Client: My target is a Veillonella hydrolase: MFHILDIDNTLFFTNDLNNKAYIFALSLLGLKALAPCKRITRTVVASWYPSLTNTEMTDIVQMKQTYVSENLHLISINEELYQLLQEVNENMVGLWTAADPSRIEKILDYNNITDYKHIRFSDKSQDDICLGIQEFCQVFDCEKDELCFYEDDRNVITYLQLQGVKVKEVVV

My starting design is a 71-residue minibinder: MESDATRRARLMRAMFELAERFIALQDRAGNGLGRDLFQFFIDWMRQPDNDEAERTLDKLEARVEELEDAS

The two are predicted to dock like this:
């Protein structure tokens, strides 16, 4: 069985740091989170403060990203999946993320995660799902029924299930 | 001698620590200091000048210290 792990909210729980980073940026501007939110995004901030200009929003996002880079120690690893990485051969492990490569490389480096054969960076849109499955089949020289995907995003889980692959849902 | 990259990292950490000190005082600070801290960071990231950044950070730290002493 080859294991394909998502990163955000699967191998690493990043929502808390992401939200702290946005709250930090907003707090410097005298602004607050206006509603409970599992993950604060640019779209969520825009809905809270529609009068923010594009320049102001870009600056908030830049501040948030820099805060994350400086506070990687606040990210929690999924201990069950970390144990999986310790127990299986690295040649049977892949990573697949829609996140920015620079941020992910920093998170992996900070946590010394090196025991995987391949990482795919792609948006995991419905059209992308087939390409990703094919890529991992080629990388592992295997059939798709030998792959097991680990995901937290309901849309991605649905897209993978429609392709007939094994998917394990990670609840955060 | 401290490299430019090492100096930038040290000043970046100092900036975030100063900003956290300001945010901890936020109930008392309905002023422009938060916007000045925010703008300093953004300007520094866009046009890095570590000498100017250190001088500006020293001035902002003095303003935060005044608020801390007033509490």
């Amino acid at each position: 069985m080859f294991h394909i792990l998502d990163i955000d909210n699967t191998l690493f729980f990043t929502n808390d740091l992401n939200n702290k980073a946005y709250i930090f940026a907003l707090s410097l501007l005298g602004l607050k989170a206006l509603a409970p939110c599992k993950r604060i995004t640019r779209t969520v901030v825009a809905s809270w403060y529609p009068s923010l200009t594009n320049t102001e929003m870009t600056d908030i996002v830049q501040m948030k990203q820099t805060y994350v880079s400086e506070n990687l120690h606040l990210i929690s690893i999924n201990e069950e999946l970390y144990q999986l990485l310790q127990e299986v051969n690295e040649n049977m492990v892949g990573l697949w993320t829609a996140a920015d490569p620079s941020r992910i490389e920093k998170i992996l480096d900070y946590n010394n995660i090196t025991d995987y054969k391949h990482i795919r960076f792609s948006d995991k849109s419905q059209d992308d799902i087939c390409l990703g499955i094919q890529e991992f089949c080629q990388v592992f020289d295997c059939e798709k029924d030998e792959l097991c995907f680990y995901e937290d995003d309901r849309n991605v889980i649905t897209y993978l299930q429609l392709q007939g692959v094994k998917v394990k849902e990670v609840v955060v | 001698m401290e490299s430019d990259a090492t100096r930038r990292a040290r000043l970046m950490r100092a900036m975030f620590e100063l900003a956290e000190r300001f945010i901890a005082l936020q109930d008392r600070a309905g002023n422009g200091l938060g916007r000045d801290l925010f703008q300093f960071f953004i300007d520094w990231m866009r046009q890095p000048d570590n000498d100017e950044a250190e001088r500006t950070l020293d001035k902002l730290e003095a303003r935060v210290e005044e608020l801390e002493d007033a509490s």

How does it sit?

Consultant: The structures and outcomes here are all computed, so experiments could show something different. Two binder helices cover a largely helical patch. On the first, F16, A19 and I23 gather around target F24. On the second, F38 nestles among target A25, L28, L29, D59, I60 and M63. Binder R13 and R46 form salt bridges with target E70 and D59, respectively.

Client: What about G32->E/L37->M? G32 sits in a loop with no steady contact, and L37 rests on target L28.

Consultant: The modelled interface improves, making this mutant the parent sequence. M37 keeps the L28 contact, E32 makes none, and binder M45 now reaches target T66. Flexible methionine may let the second helix settle, though either edit could be responsible.

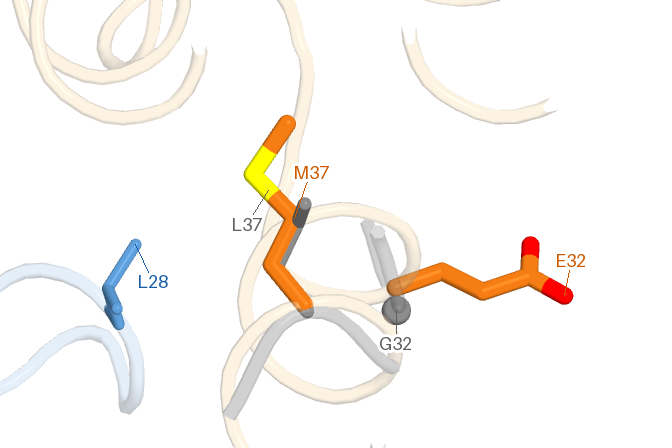
L37->M and G32->E with target L28, showing old side chains in gray, new ones in orange and target residues in blue. The close-ups each come from a single predicted structure, whose polar contacts are dashed; a bond that most other predictions lack is treated as absent in the text.

Client: And E20->M/I23->N/F41->V? E20 touches target F24 and hydrogen-bonds to Y67, I23 contacts F24, S27 and L28, and F41 meets M63.

Consultant: Predicted binding is weaker. V41 still meets M63, but M20 loses its partners and N23 only hydrogen-bonds to S27. Uncovering hydrophobic F24 and L28 probably contributes.

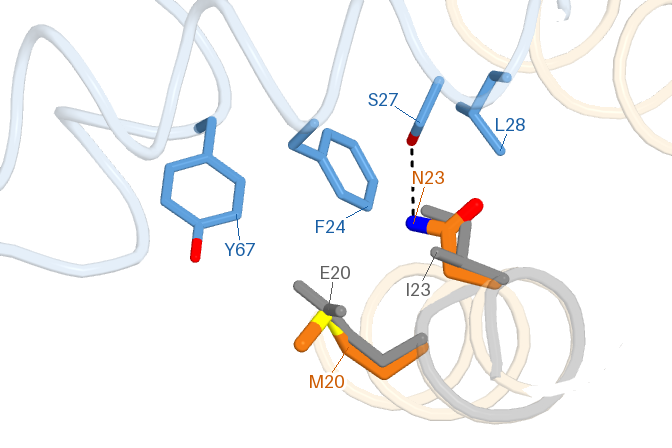
I23->N and E20->M beside target F24, S27, L28 and Y67.

Client: G34->L/R46->Q? G34 grazes target L28, and R46 pairs with D59.

Consultant: This is predicted to be neutral, so the parent sequence stays. L34 takes over from binder M37 against L28, while Q46 only brushes target Q62. The salt bridge may be dispensable, or the leucine may compensate.

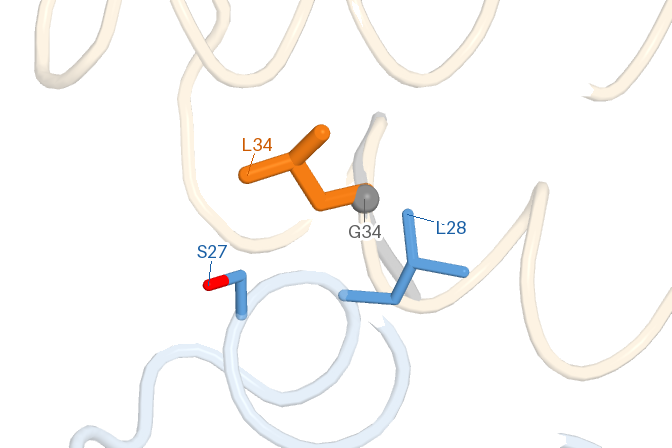
G34->L near target S27 and L28.

Client: E20->D/F38->Y? E20 engages target F24 and Y67, and F38 fills the pocket between L28 and M63.

Consultant: The modelled interface deteriorates sharply. D20 loses Y67. Y38 hydrogen-bonds to target D59 and the I60 backbone but loses A25, suggesting that a hydroxyl suits this greasy pocket poorly.

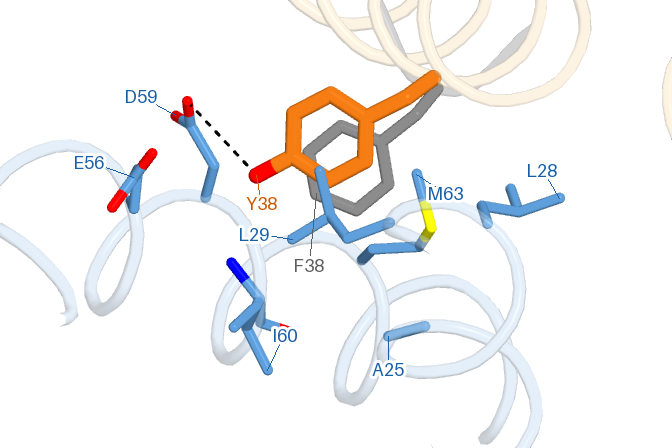
F38->Y among target A25, L28, L29, D59, I60 and M63.

Client: F22->H/Q26->I/F41->L? F22 skims target L28, Q26 hydrogen-bonds to the S27 backbone, and F41 lies against M63.

Consultant: These are predicted to boost binding, and the mutant becomes the parent sequence. H22 has no steady partner, I26 grazes S27, and L41 retains M63. Binder F16 and I42 now also reach M63, and A19 reaches L28. Leucine may allow closer seating than phenylalanine, but its effect isn't isolated.

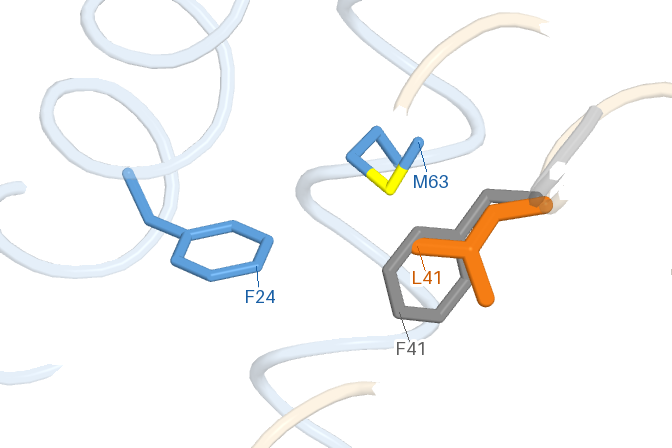
F41->L beside target F24 and M63.

Client: E20->D/I42->M/T56->R? E20 meets target F24 and Y67, I42 covers D59, Q62 and M63, and T56, on the third helix, has no partner.

Consultant: Predicted binding is much weaker. D20 loses Y67, M42 loses Q62, and R56 makes no steady contact. Binder F16 also leaves M63, so looser packing is a plausible cause.

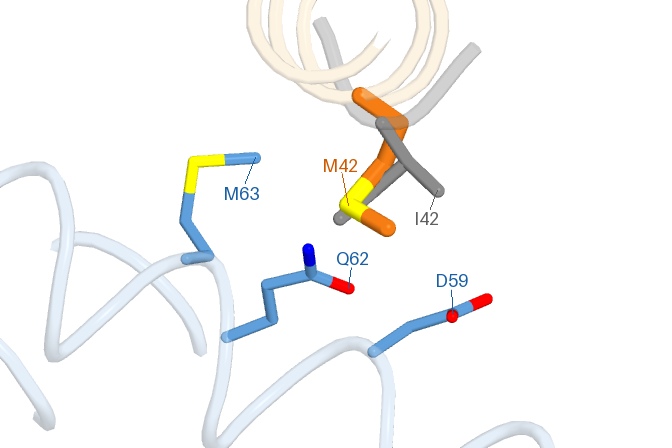
I42->M with target D59, Q62 and M63.

Client: A19->G/E20->D/L25->H? A19 touches target F24 and L28, E20 engages F24 and Y67, and binder L25 has no target contact.

Consultant: The combination is predicted to be strongly deleterious. G19 only grazes F24, D20 keeps both partners, and H25 gains none. Glycine or histidine might unsettle the first helix, but the contacts alone leave the cause unclear.

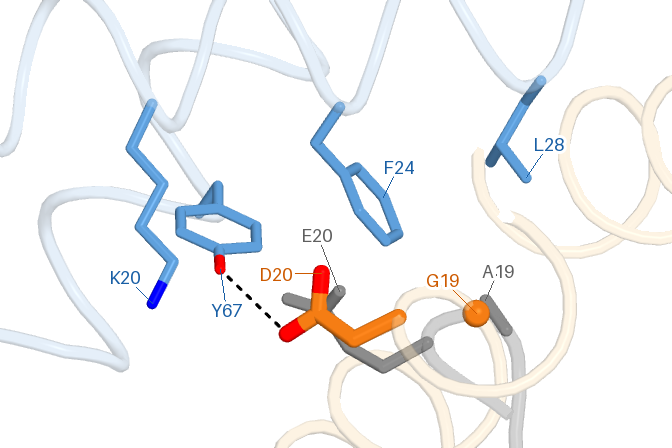
E20->D and A19->G near target K20, F24, L28 and Y67.

Client: I26->L/F38->M/R46->F? I26 brushes target S27, F38 occupies its pocket, and R46 pairs with D59.

Consultant: They are predicted to diminish binding greatly. No reliable pose emerges, so the new contacts are unknown. Losing both the pocket's ring and the salt bridge may be too much.

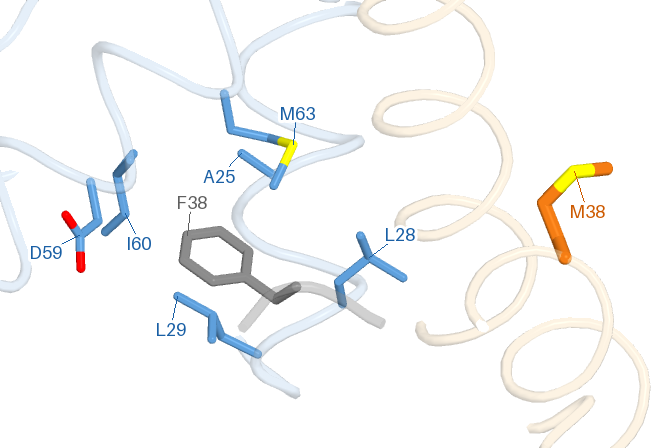
F38->M, laid onto the parent sequence's pose, among target A25, L28, L29, D59, I60 and M63.

Client: A19->T/F38->I? A19 lies against target F24 and L28, and F38 spans the pocket from A25 to M63.

Consultant: Predicted binding falls steeply, again without a trustworthy placement. Both replacements branch near the backbone, which helices tend to dislike, and isoleucine probably underfills the pocket.

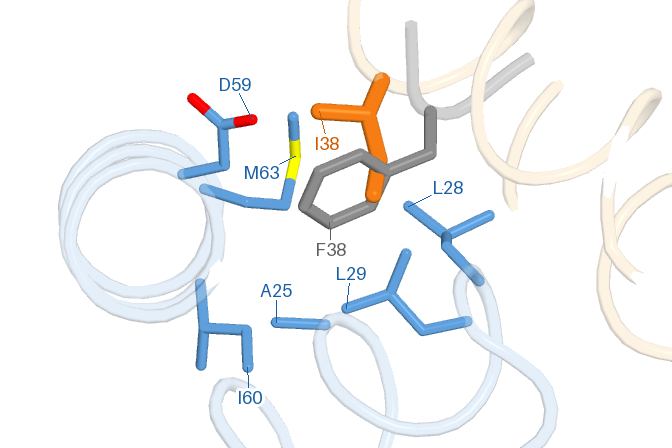
F38->I with target A25, L28, L29, D59, I60 and M63.

Client: M12->T/D69->A? M12 touches target E70, while D69, on the third helix, has no partner.

Consultant: The modelled interface is essentially as good as before, and neither edit is kept. T12 still touches E70 and A69 stays clear of the target, so this edge seems tolerant.

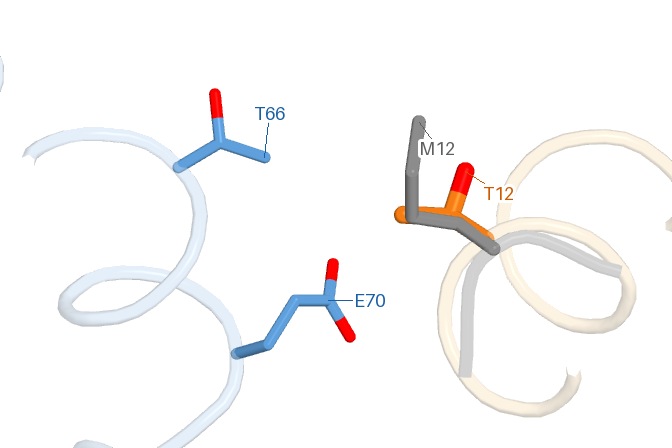
M12->T near target T66 and E70.

Client: F38->V/I42->H? F38 sits in the pocket, with I42 alongside on target D59, Q62 and M63.

Consultant: The pair is predicted to be highly deleterious, and the binder cannot be placed with confidence. Small valine and polar histidine likely strip hydrophobic cover from M63.

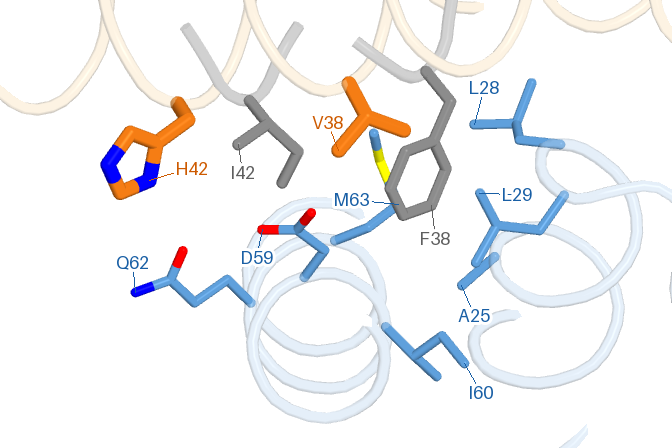
F38->V and I42->H amid target A25, L28, L29, D59, I60, Q62 and M63.

Client: I26->S/G34->W? I26 lightly touches target S27, and G34 skims L28.

Consultant: The modelled interface deteriorates badly. S26 loses contact and W34 leans on target G30, while binder N31 and R35 lose their hydrogen bonds to the L28 backbone. Leucine was tolerated at 34, but bulkier tryptophan may pry this region away.

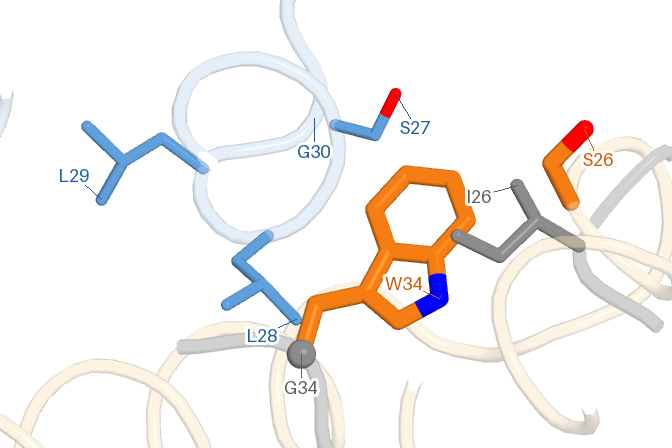
G34->W and I26->S by target S27, L28, L29 and G30.

Client: A19->G/E20->D/R28->Q? A19 contacts target F24 and L28, E20 meets F24 and Y67, and binder R28 has no partner.

Consultant: Predicted binding is about the same, so the parent sequence stands. G19 grazes both its partners, D20 keeps F24 and Y67, and Q28 makes no steady contact. The same two edits fared far worse alongside L25->H, which casts suspicion on that histidine, perhaps through the binder's fold, unless Q28 compensates here.

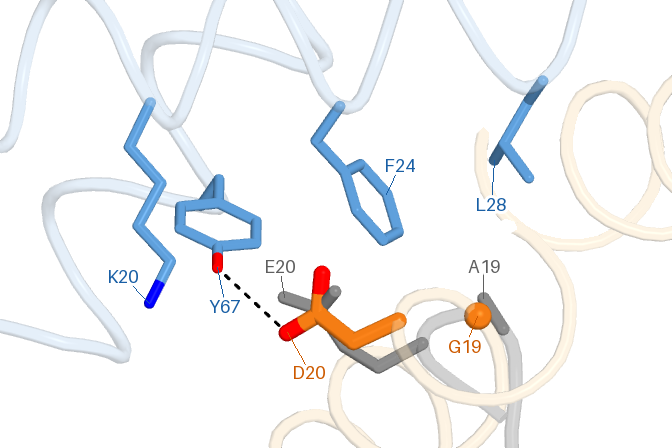
E20->D and A19->G with target K20, F24, L28 and Y67.

Client: I23->T/F38->Y? I23 covers target F24, S27 and L28, and F38 holds the pocket.

Consultant: This mutant is predicted to bind far more weakly. T23 keeps only S27, while Y38 loses A25, D59 and I60. Both edits add hydroxyls where nonpolar packing appears preferred.

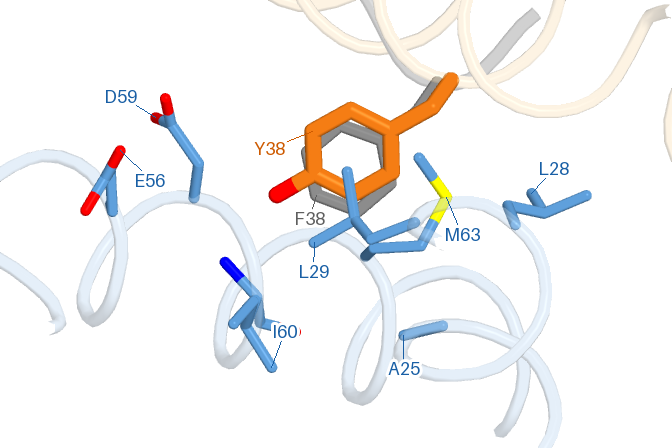
F38->Y beside target A25, L28, L29, D59, I60 and M63.

Client: A19->R/F38->W? A19 rests on target F24 and L28, and F38 reaches across the pocket to A25.

Consultant: These edits are predicted to diminish binding severely. R19 adds hydrogen bonds to target S27, but binder E20 loses F24 and Y67, and W38 misses A25. The larger side chains probably crowd the interface.

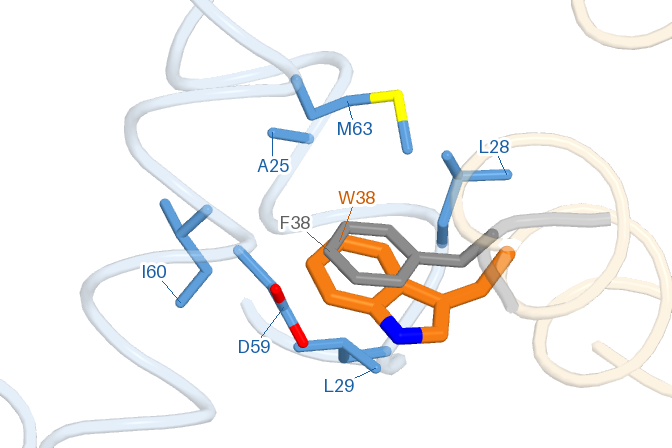
F38->W among target A25, L28, L29, D59, I60 and M63.

Client: R35->V/M45->N/R46->K? R35 hydrogen-bonds to the backbones of target L28 and L29, M45 covers Q62, M63 and T66, and R46 pairs with D59.

Consultant: Predicted binding drops substantially. V35 loses contact, N45 only hydrogen-bonds to T66, and K46 merely brushes D59 and Q62. Since losing that salt bridge was tolerated earlier, the edits at 35 and 45 are likelier causes.

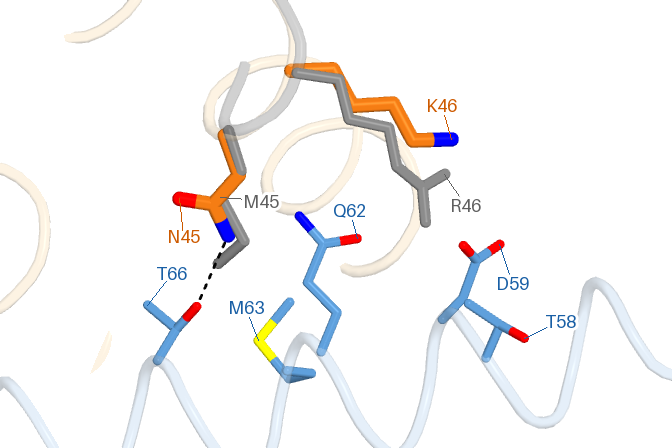
M45->N and R46->K near target T58, D59, Q62, M63 and T66.

Client: Which design comes out best?

Consultant: The parent sequence carrying F22->H/Q26->I/G32->E/L37->M/F41->L, with a confident modelled interface and much stronger predicted binding than the start: MESDATRRARLMRAMFELAERHIALIDRAGNELGRDMFQFLIDWMRQPDNDEAERTLDKLEARVEELEDAS

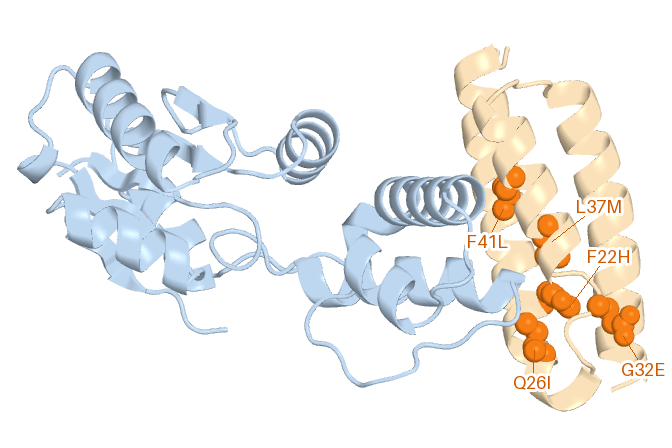
The final complex, with the target pale blue, the binder pale orange and side chains that differ from the start as orange spheres.

Client: So what does this target want?

Consultant: The predictions favor hydrophobic cover over target F24, L28 and M63, supplied by binder F16, I23, M37, L41, I42 and M45, with a small residue at 19. Phenylalanine looks best for the pocket at 38: every mutant replacing it fares far worse, although each carries other edits. Around the rim, they favor an acidic residue at 20 facing target Y67, and N31 and R35 bonding to the L28 backbone. Binder positions 12 and 46 look more forgiving. They argue against very bulky residues at 19 or 34, histidine at 25, and trading nonpolar packing for hydrogen bonds at 23, 38 or 45.